# Nanobody substitutions against the nucleotide exchange factor GrpE

The target was GrpE from a Gammaproteobacteria bacterium.

Target sequence: MSKRTEYEDSVRQKFAELEQEIDKLKEQLKSAEAELLPEHRAKFEGLHQIQMKAKQKLSDLLEASDEAFEGLQEGIEHYYKAVGNEMMSYQVKRDD

Starting nanobody, numbered sequentially rather than by an antibody scheme: QVQLVESGGGLVQAGGSLRLSCAASGSSFRINNMGWYRQAPGKQRDFLAVISDDGDINYADSVKGRFTISRDNAKNTAYLQMNSLKVEDTAVYYCAANTENNVFRLYWGQGTQVTVSS

Predicted structure:
């Protein structure tokens, strides 16, 4: 397996985990009276935009020429860190 | 395994101030973000503030201007300075953190009670 293929597989896995966390947060917002609080609706839309951007970045990486790959790789690493910070502001966790 | 320990909670009069601390330990990986949340009885846990290891800060609108988050990276410790406290700030305050190896895995502290009396 090439180094590029190994990296692509790691990004697929990380973004699959991101999608699962986004889906969980979306369900929590629905259960947290999202229809009554405009900020919850804005959080729902923000999570959707993160999802769409991640899908686009993965698609761009998979379709990239070898020459473009390193630049896209750097952009994905910055995005991953930034998303981790932003996701903390969306936490609406019920006690179990 | 990351462990977070909050301190600094207690009883305070409305209009008063408190400073919360959260110390992180036990991590093999660098602590990336540290944040503060609170939960009042019967309510969901609310986000208050987050600070990145680079010093980027975000606040919930409800606490802007009254609460200040800061951190000491050498001690892996975050602080929440709470000023102009109101009765509605009464809650259990929780610290949370993630690590660089998995930014979606949040570690939580046990919480510290803040009670604001009128």
């Amino acid at each position: 397996m090439s180094k590029r293929t190994e990296y692509e597989d790691s990004v697929r896995q990380k973004f699959a985990e991101l999608e699962q966390e986004i889906d969980k947060l979306k369900e929590q917002l629905k259960s947290a009276e999202a229809e009554l609080l405009p900020e919850h609706r804005a959080k729902f839309e923000g999570l959707h935009q993160i999802q769409m951007k991640a899908k686009q970045k993965l698609s761009d990486l998979l379709e990239a020429s070898d020459e473009a790959f390193e630049g896209l790789q750097e952009g994905i690493e910055h995005y991953y860190k930034a998303v981790g910070n932003e996701m903390m502001s969306y936490q609406v966790k019920r006690d179990d | 395994q990351v462990q977070l320990v909050e301190s600094g909670g207690g009883l305070v009069q409305a209009g008063g101030s408190l400073r919360l601390s959260c110390a992180a330990s036990g991590s093999s990986f660098r602590i990336n973000n540290m944040g503060w949340y609170r939960q009042a009885p019967g309510k969901q846990r609310d986000f208050l503030a987050v600070i990145s290891d680079d010093g980027d800060i975000n606040y919930a609108d409800s606490v802007k201007g009254r609460f200040t988050i800061s951190r000491d990276n050498a001690k892996n410790t975050a602080y929440l300075q709470m000023n102009s406290l109101k009765v509605e700030d009464t809650a259990v305050y929780y610290c949370a953190a993630n690590t660089e190896n998995n930014v979606f895995r949040l570690y939580w502290g046990q919480g510290t009670q803040v009670t604001v009396s009128s």

All structures and outcomes described here were computed, and none was confirmed by experiment.

## Round 1: positions 33, 54 and 106

Changing the starting nanobody's Asn33 to Leu, Asp54 to Asn and Leu106 to Met was predicted to impair binding severely. Asn33 had hydrogen-bonded to target Asn85, Asp54 had formed a salt bridge with target Lys81, and Leu106 had rested against target Met88 and Gln91. The variant could not be placed reliably, but losing polar side chains at 33 and a charge at 54 may have contributed. The starting design remained the reference.

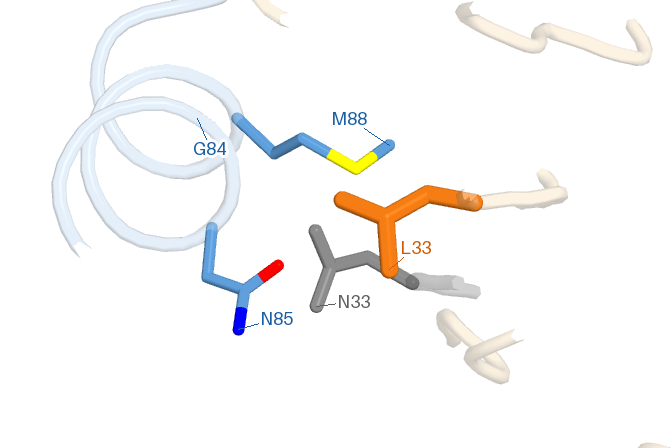
Asn33 to Leu near target Gly84, Asn85 and Met88, with the old side chain gray, the new one orange and target residues blue. Only one of the repeated predictions is pictured each time, with dashes for its possible hydrogen bonds; the text counts only contacts that most of the models share.

## Round 2: positions 34, 52 and 98

A variant with Met34 to Phe, Ser52 to Leu and Asn98 to Lys scored below the reference. The original residues only grazed the target, around its Gly84, Asn85 and Met88. All the replacements were larger, so crowding was plausible, though the binding mode was too uncertain to show it.

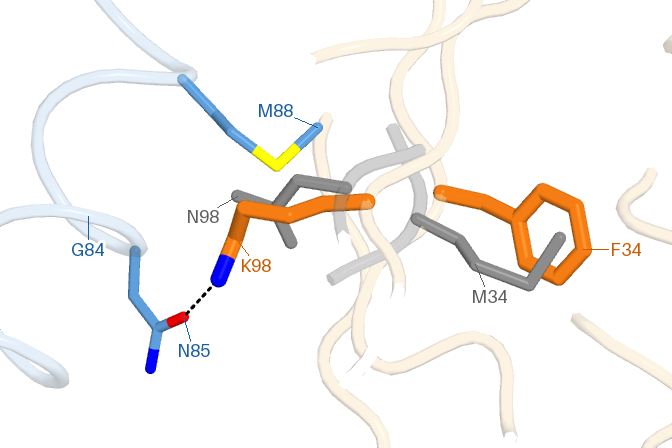
Asn98 to Lys and Met34 to Phe beside target Gly84, Asn85 and Met88.

## Round 3: positions 103 and 106

With Val103 to Leu and Leu106 to Glu, both in CDR3, the modelled interaction got weaker. Val103 had lain against target Tyr80 and Gly84. No dependable pose emerged, but a carboxylate at 106 would be a poor neighbour for the nonpolar side chain of target Met88.

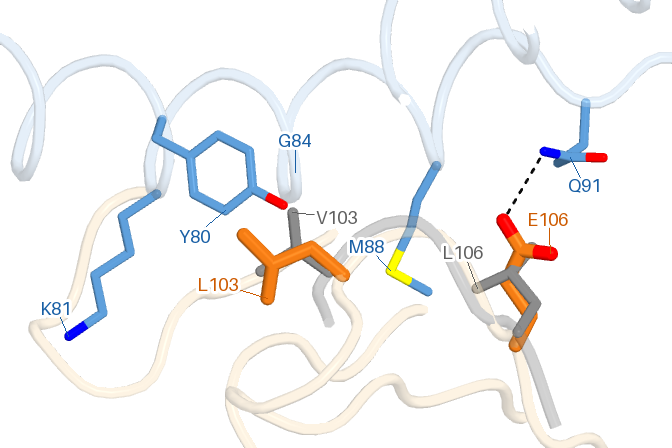
Val103 to Leu and Leu106 to Glu with target Tyr80, Lys81, Gly84, Met88 and Gln91.

## Round 4: positions 34 and 97

Met34 to Val and Ala97 to Ser left the ranking essentially unchanged. Both positions made only glancing contact with target Met88, before and after, which suggested that they contributed little directly. The starting design was retained.

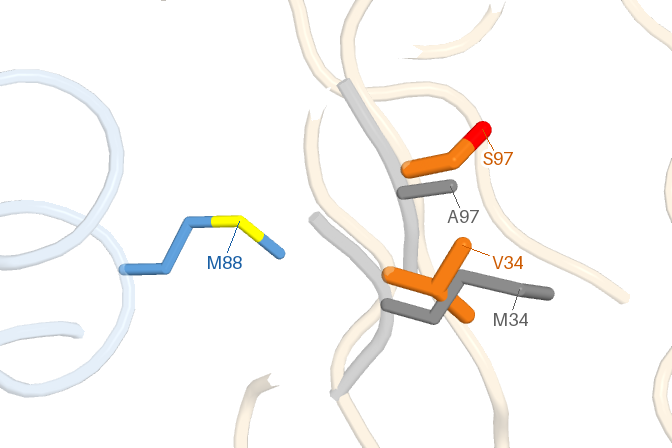
Met34 to Val and Ala97 to Ser near target Met88.

## Round 5: positions 35, 52 and 104

Together, Gly35 to Ser, Ser52 to Asp and Phe104 to Tyr were predicted to destabilize the complex greatly. Phe104 had occupied a patch formed by target Glu17, Leu18, Glu21, Tyr80, Val83 and Met87. An added hydroxyl might not have fitted there, but without a trustworthy pose the other substitutions were equally suspect.

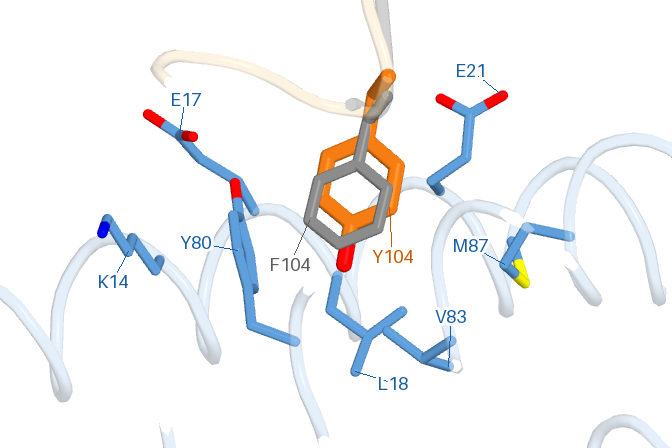
Phe104 to Tyr among target Glu17, Leu18, Glu21, Tyr80, Val83 and Met87.

## Round 6: positions 35, 54 and 106

The combination of Gly35 to Asp, Asp54 to Ser and Leu106 to Thr ranked far worse. It removed a charge that had paired with target Lys81, introduced one near target Met88, and shortened a hydrophobic side chain beside that methionine. Any of these could have mattered, and the variant's placement was unresolved.

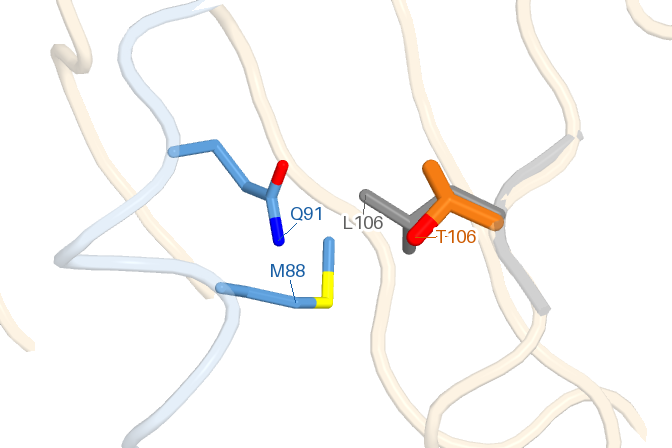
Leu106 to Thr beside target Met88 and Gln91, with the variant superimposed on the reference pose.

## Round 7: positions 98 and 104

Asn98 to Ser with Phe104 to Val was predicted to improve binding greatly. Ser98 had no persistent target contact, while Val104 kept the contacts with target Leu18, Glu21 and Met87. New hydrogen bonds joined binder Asn102 to target Glu17 and the binder's Val103 backbone to target Tyr80, although binder Asn33 lost its bond to target Asn85. The smaller side chains may have let CDR3 settle more closely against the target helices. Both substitutions were carried forward in the new reference.

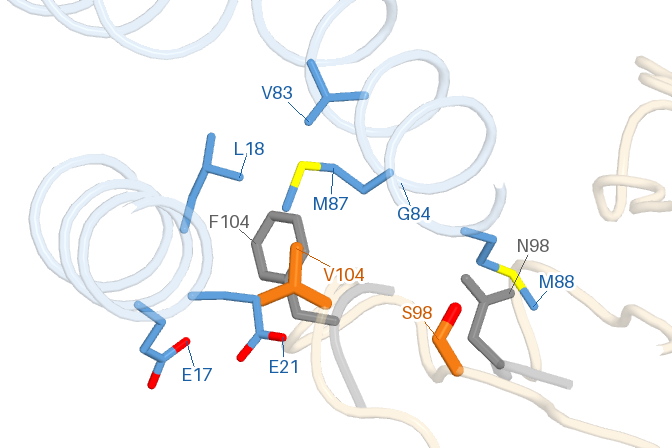
Phe104 to Val and Asn98 to Ser with target Glu17, Leu18, Glu21, Met87 and Met88.

## Round 8: positions 51, 58 and 106

Ile51 to Tyr, Asn58 to Asp and Leu106 to Asp scored far below the new reference. Ile51 and Asn58 had only skimmed target Asn85. The variant had no reliable binding mode, though acid beside target Met88 was again a possible cause, as in round 3.

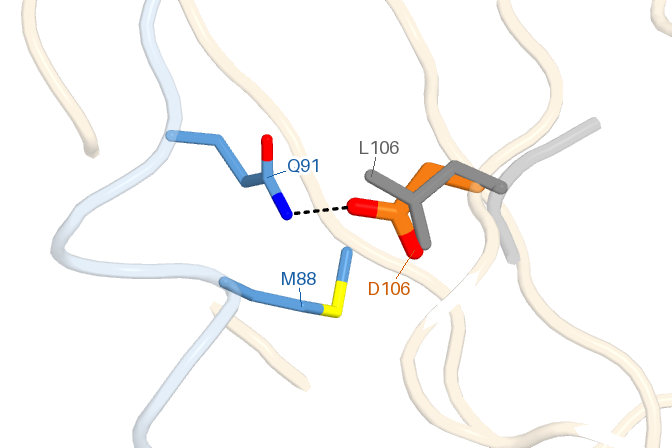
Leu106 to Asp next to target Met88 and Gln91.

## Round 9: positions 56, 58 and 103

The modelled interaction weakened with Asp56 to Trp, Asn58 to Asp and Val103 to Arg. Trp56 leaned on target Asn85 in place of the earlier backbone hydrogen bond. Arg103 lost the backbone bond to target Tyr80 and lay against target Lys81, whose salt bridge with binder Asp53 disappeared. A positive charge beside that lysine may have disturbed the pairing. Binder Asn33 regained its bond to target Asn85, apparently without compensating.

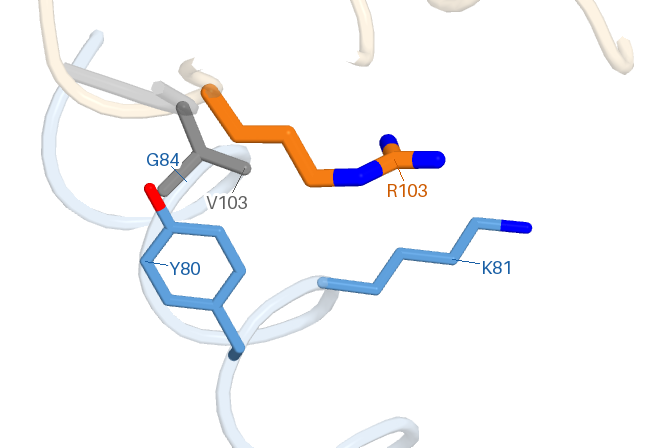
Val103 to Arg with target Tyr80, Lys81 and Gly84.

## Round 10: positions 32 and 52

A design carrying Asn32 to Ile and Ser52 to Thr ranked worse. Ile32 made fuller contact with target Lys81, as did Thr52 with target Asn85, while binder Val50 lost touch with that asparagine. Extra nonpolar bulk may have suited these polar partners poorly, but the contacts gave no clear explanation.

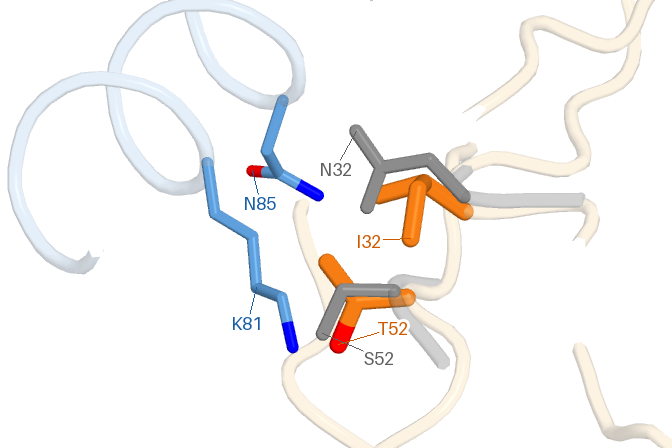
Asn32 to Ile and Ser52 to Thr facing target Lys81 and Asn85.

## Round 11: positions 52 and 102

Ser52 to Asn and Asn102 to Gln were predicted to impair binding. Gln102 preserved the hydrogen bond to target Glu17, and Asn52 remained peripheral, near target Lys81 and Asn85. Binder Asn33 even gained bonds to target Asn85 and the Gly84 backbone. The contacts did not account for the decline.

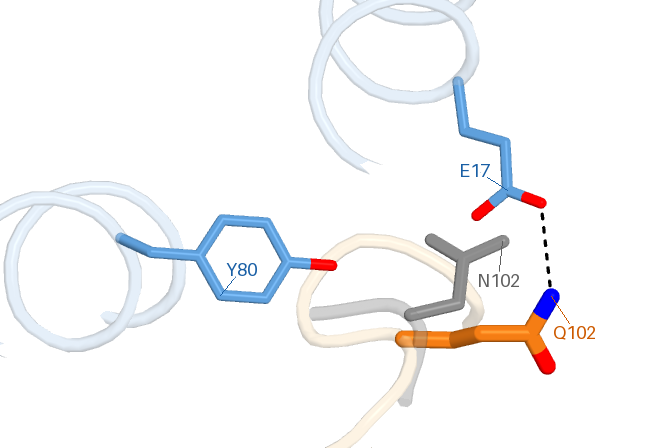
Asn102 to Gln beside target Glu17 and Tyr80.

## Round 12: positions 50, 53 and 106

Substituting Val50 to Ala, Asp53 to Leu and Leu106 to Ala was predicted to destabilize the complex. Ala50 still reached target Met88 but no longer Asn85, Leu53 gave up the salt bridge to target Lys81, and Ala106 fell short of target Met88 and Gln91. These losses probably outweighed a new salt bridge from binder Glu100 to target Lys81 and a bond from binder Asn33 to the target's Gly84 backbone.

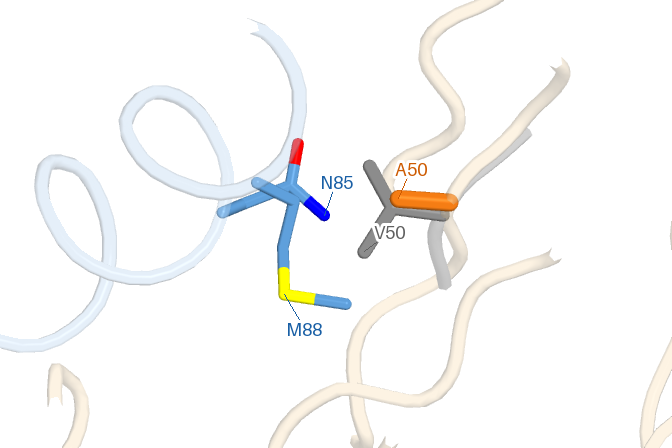
Val50 to Ala near target Asn85 and Met88.

## Round 13: positions 32, 52 and 102

Asn32 to Lys, Ser52 to Phe and Asn102 to Leu made the modelled interaction much weaker. Leucine could not reproduce Asn102's side-chain hydrogen bonding near target Glu17, Lys32 brought like charge toward target Lys81, and Phe52 added bulk near target Asn85. These remained possible explanations, since no credible pose was found.

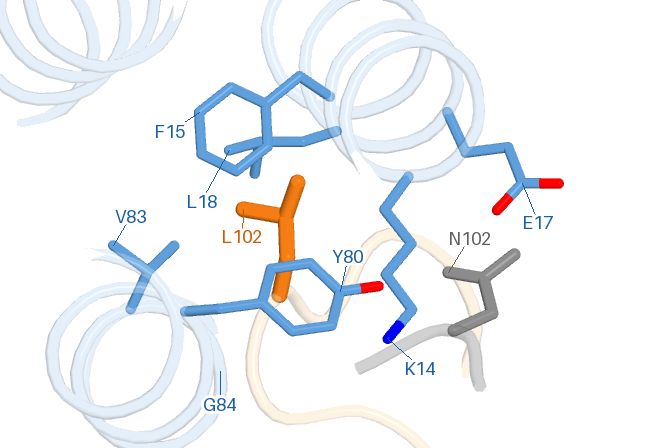
Asn102 to Leu near target Lys14, Glu17, Leu18 and Tyr80, with the variant overlaid on the reference pose.

## Round 14: positions 58, 98 and 104

Asn58 to Lys, combined with the reversions Ser98 to Asn and Val104 to Phe, scored below the reference. Lys58 reached target Glu86, and Asn98 again brushed target Gly84 and Met88. Phe104 touched more of the target than valine had, but missed its Met87. The result agreed with round 7 in favoring the smaller pair, although Lys58 confounded the comparison.

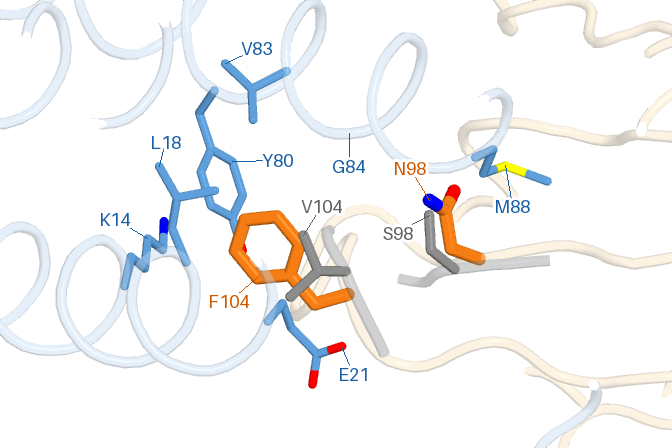
Val104 to Phe and Ser98 to Asn with target Leu18, Glu21, Tyr80, Val83, Gly84 and Met88.

## Round 15: positions 50, 58 and 105

With Val50 to Ser, Asn58 to Thr and Arg105 to Lys, the modelled interaction got stronger. Ser50 and Thr58 both formed new hydrogen bonds to target Asn85, and Ser50 stayed against target Met88. Position 105 had no lasting target contact either way. Elsewhere, the binder's Val104 backbone bonded to target Gln91, binder Tyr37 shifted its packing from target Gln91 to Val92, and binder Trp108 met target Arg94. Short hydroxyl side chains plausibly suited the asparagine's amide, though no substitution was tested alone. This variant became the reference.

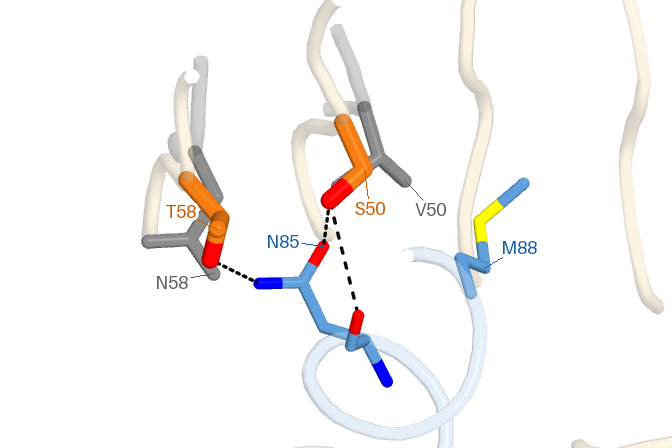
Val50 to Ser and Asn58 to Thr around target Asn85 and Met88.

## Round 16: positions 50, 51 and 52

Ser50 to Ile, Ile51 to Val and Ser52 to Lys ranked far worse than that reference. Ile50 and Lys52 pressed against target Asn85, but the hydrogen bond from position 50 was gone, and Val51 drifted out of contact. Binder Phe47 lost target Met88, and binder Asp54 lost its salt bridge to target Lys81. The added bulk may have displaced CDR2.

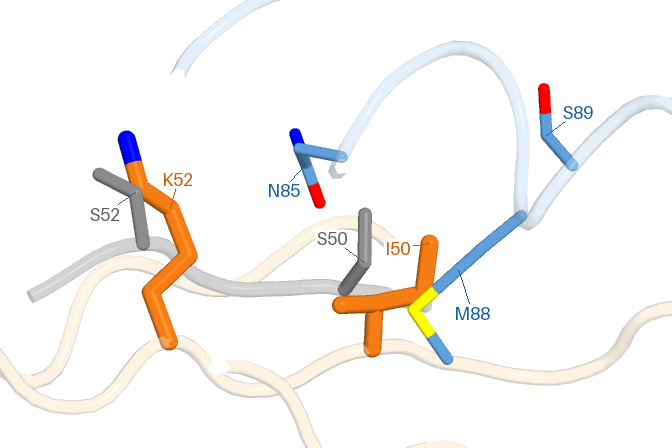
Ser50 to Ile and Ser52 to Lys with target Asn85, Met88 and Ser89.

## Round 17: positions 35, 54 and 57

Gly35 to Ser, Asp54 to Glu and Ile57 to Lys were predicted to impair binding sharply. Glu54 retained the salt bridge to target Lys81, while Lys57 lost a marginal contact with target Asn85. Binder Tyr37 moved from target Met88 and Val92 to Gln91, and the binder's Val104 backbone bond to that glutamine vanished. Ser35, close to target Met88, may have prompted the rearrangement, but its effect was not isolated.

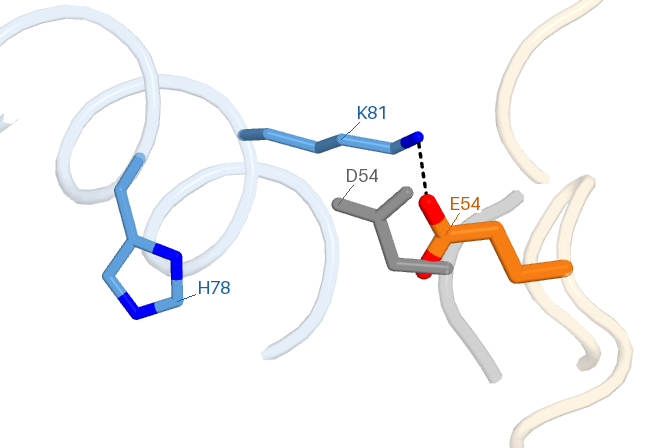
Asp54 to Glu beside target His78 and Lys81.

## The final design

The round 15 design was the best overall and ranked far better than the start, with a confidently predicted interface. It carried Val50 to Ser, Asn58 to Thr, Asn98 to Ser, Phe104 to Val and Arg105 to Lys.

Final sequence: QVQLVESGGGLVQAGGSLRLSCAASGSSFRINNMGWYRQAPGKQRDFLASISDDGDITYADSVKGRFTISRDNAKNTAYLQMNSLKVEDTAVYYCAASTENNVVKLYWGQGTQVTVSS

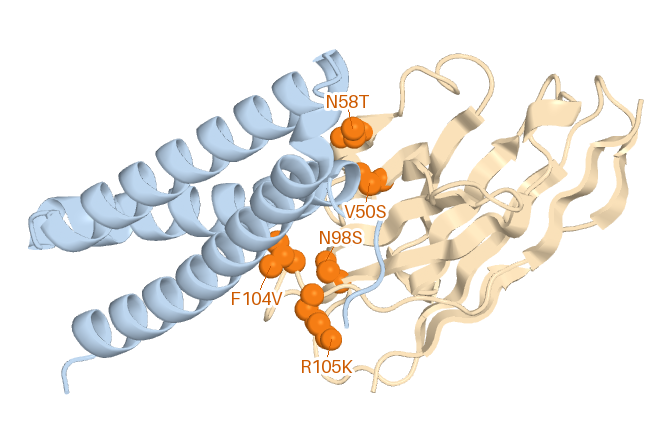
The final complex, with the target pale blue, the nanobody pale orange and side chains that differ from the start as orange spheres.

## What the predictions favored against GrpE

The predictions favored matching each stretch of the target's helical face with its own chemistry. Target Lys81 paired with acidic binder residues Asp53 and Asp54, and target Asn85 with small hydroxyl side chains at 50 and 58. Target Met88 was enclosed by binder Tyr37, Phe47, Ser50 and Leu106, while framework residues Tyr37, Arg45 and Trp108 covered the target loop around Val92 and Arg94.

In CDR3, the preferred arrangement had Asn102 bonding to target Glu17, a compact Val103 over target Tyr80 and Gly84, and Val104 against target Leu18, Glu21 and Met87, accompanied by a small Ser98.

The changes to avoid, judging by the predictions, were replacing Leu106, especially with a polar or short residue, neutralizing Asp53 or Asp54, placing positive charge near target Lys81, and enlarging Gly35 or Ser52. Each occurred only alongside other substitutions, so these were recurring patterns rather than isolated effects. Additional contacts alone did not ensure better predicted binding.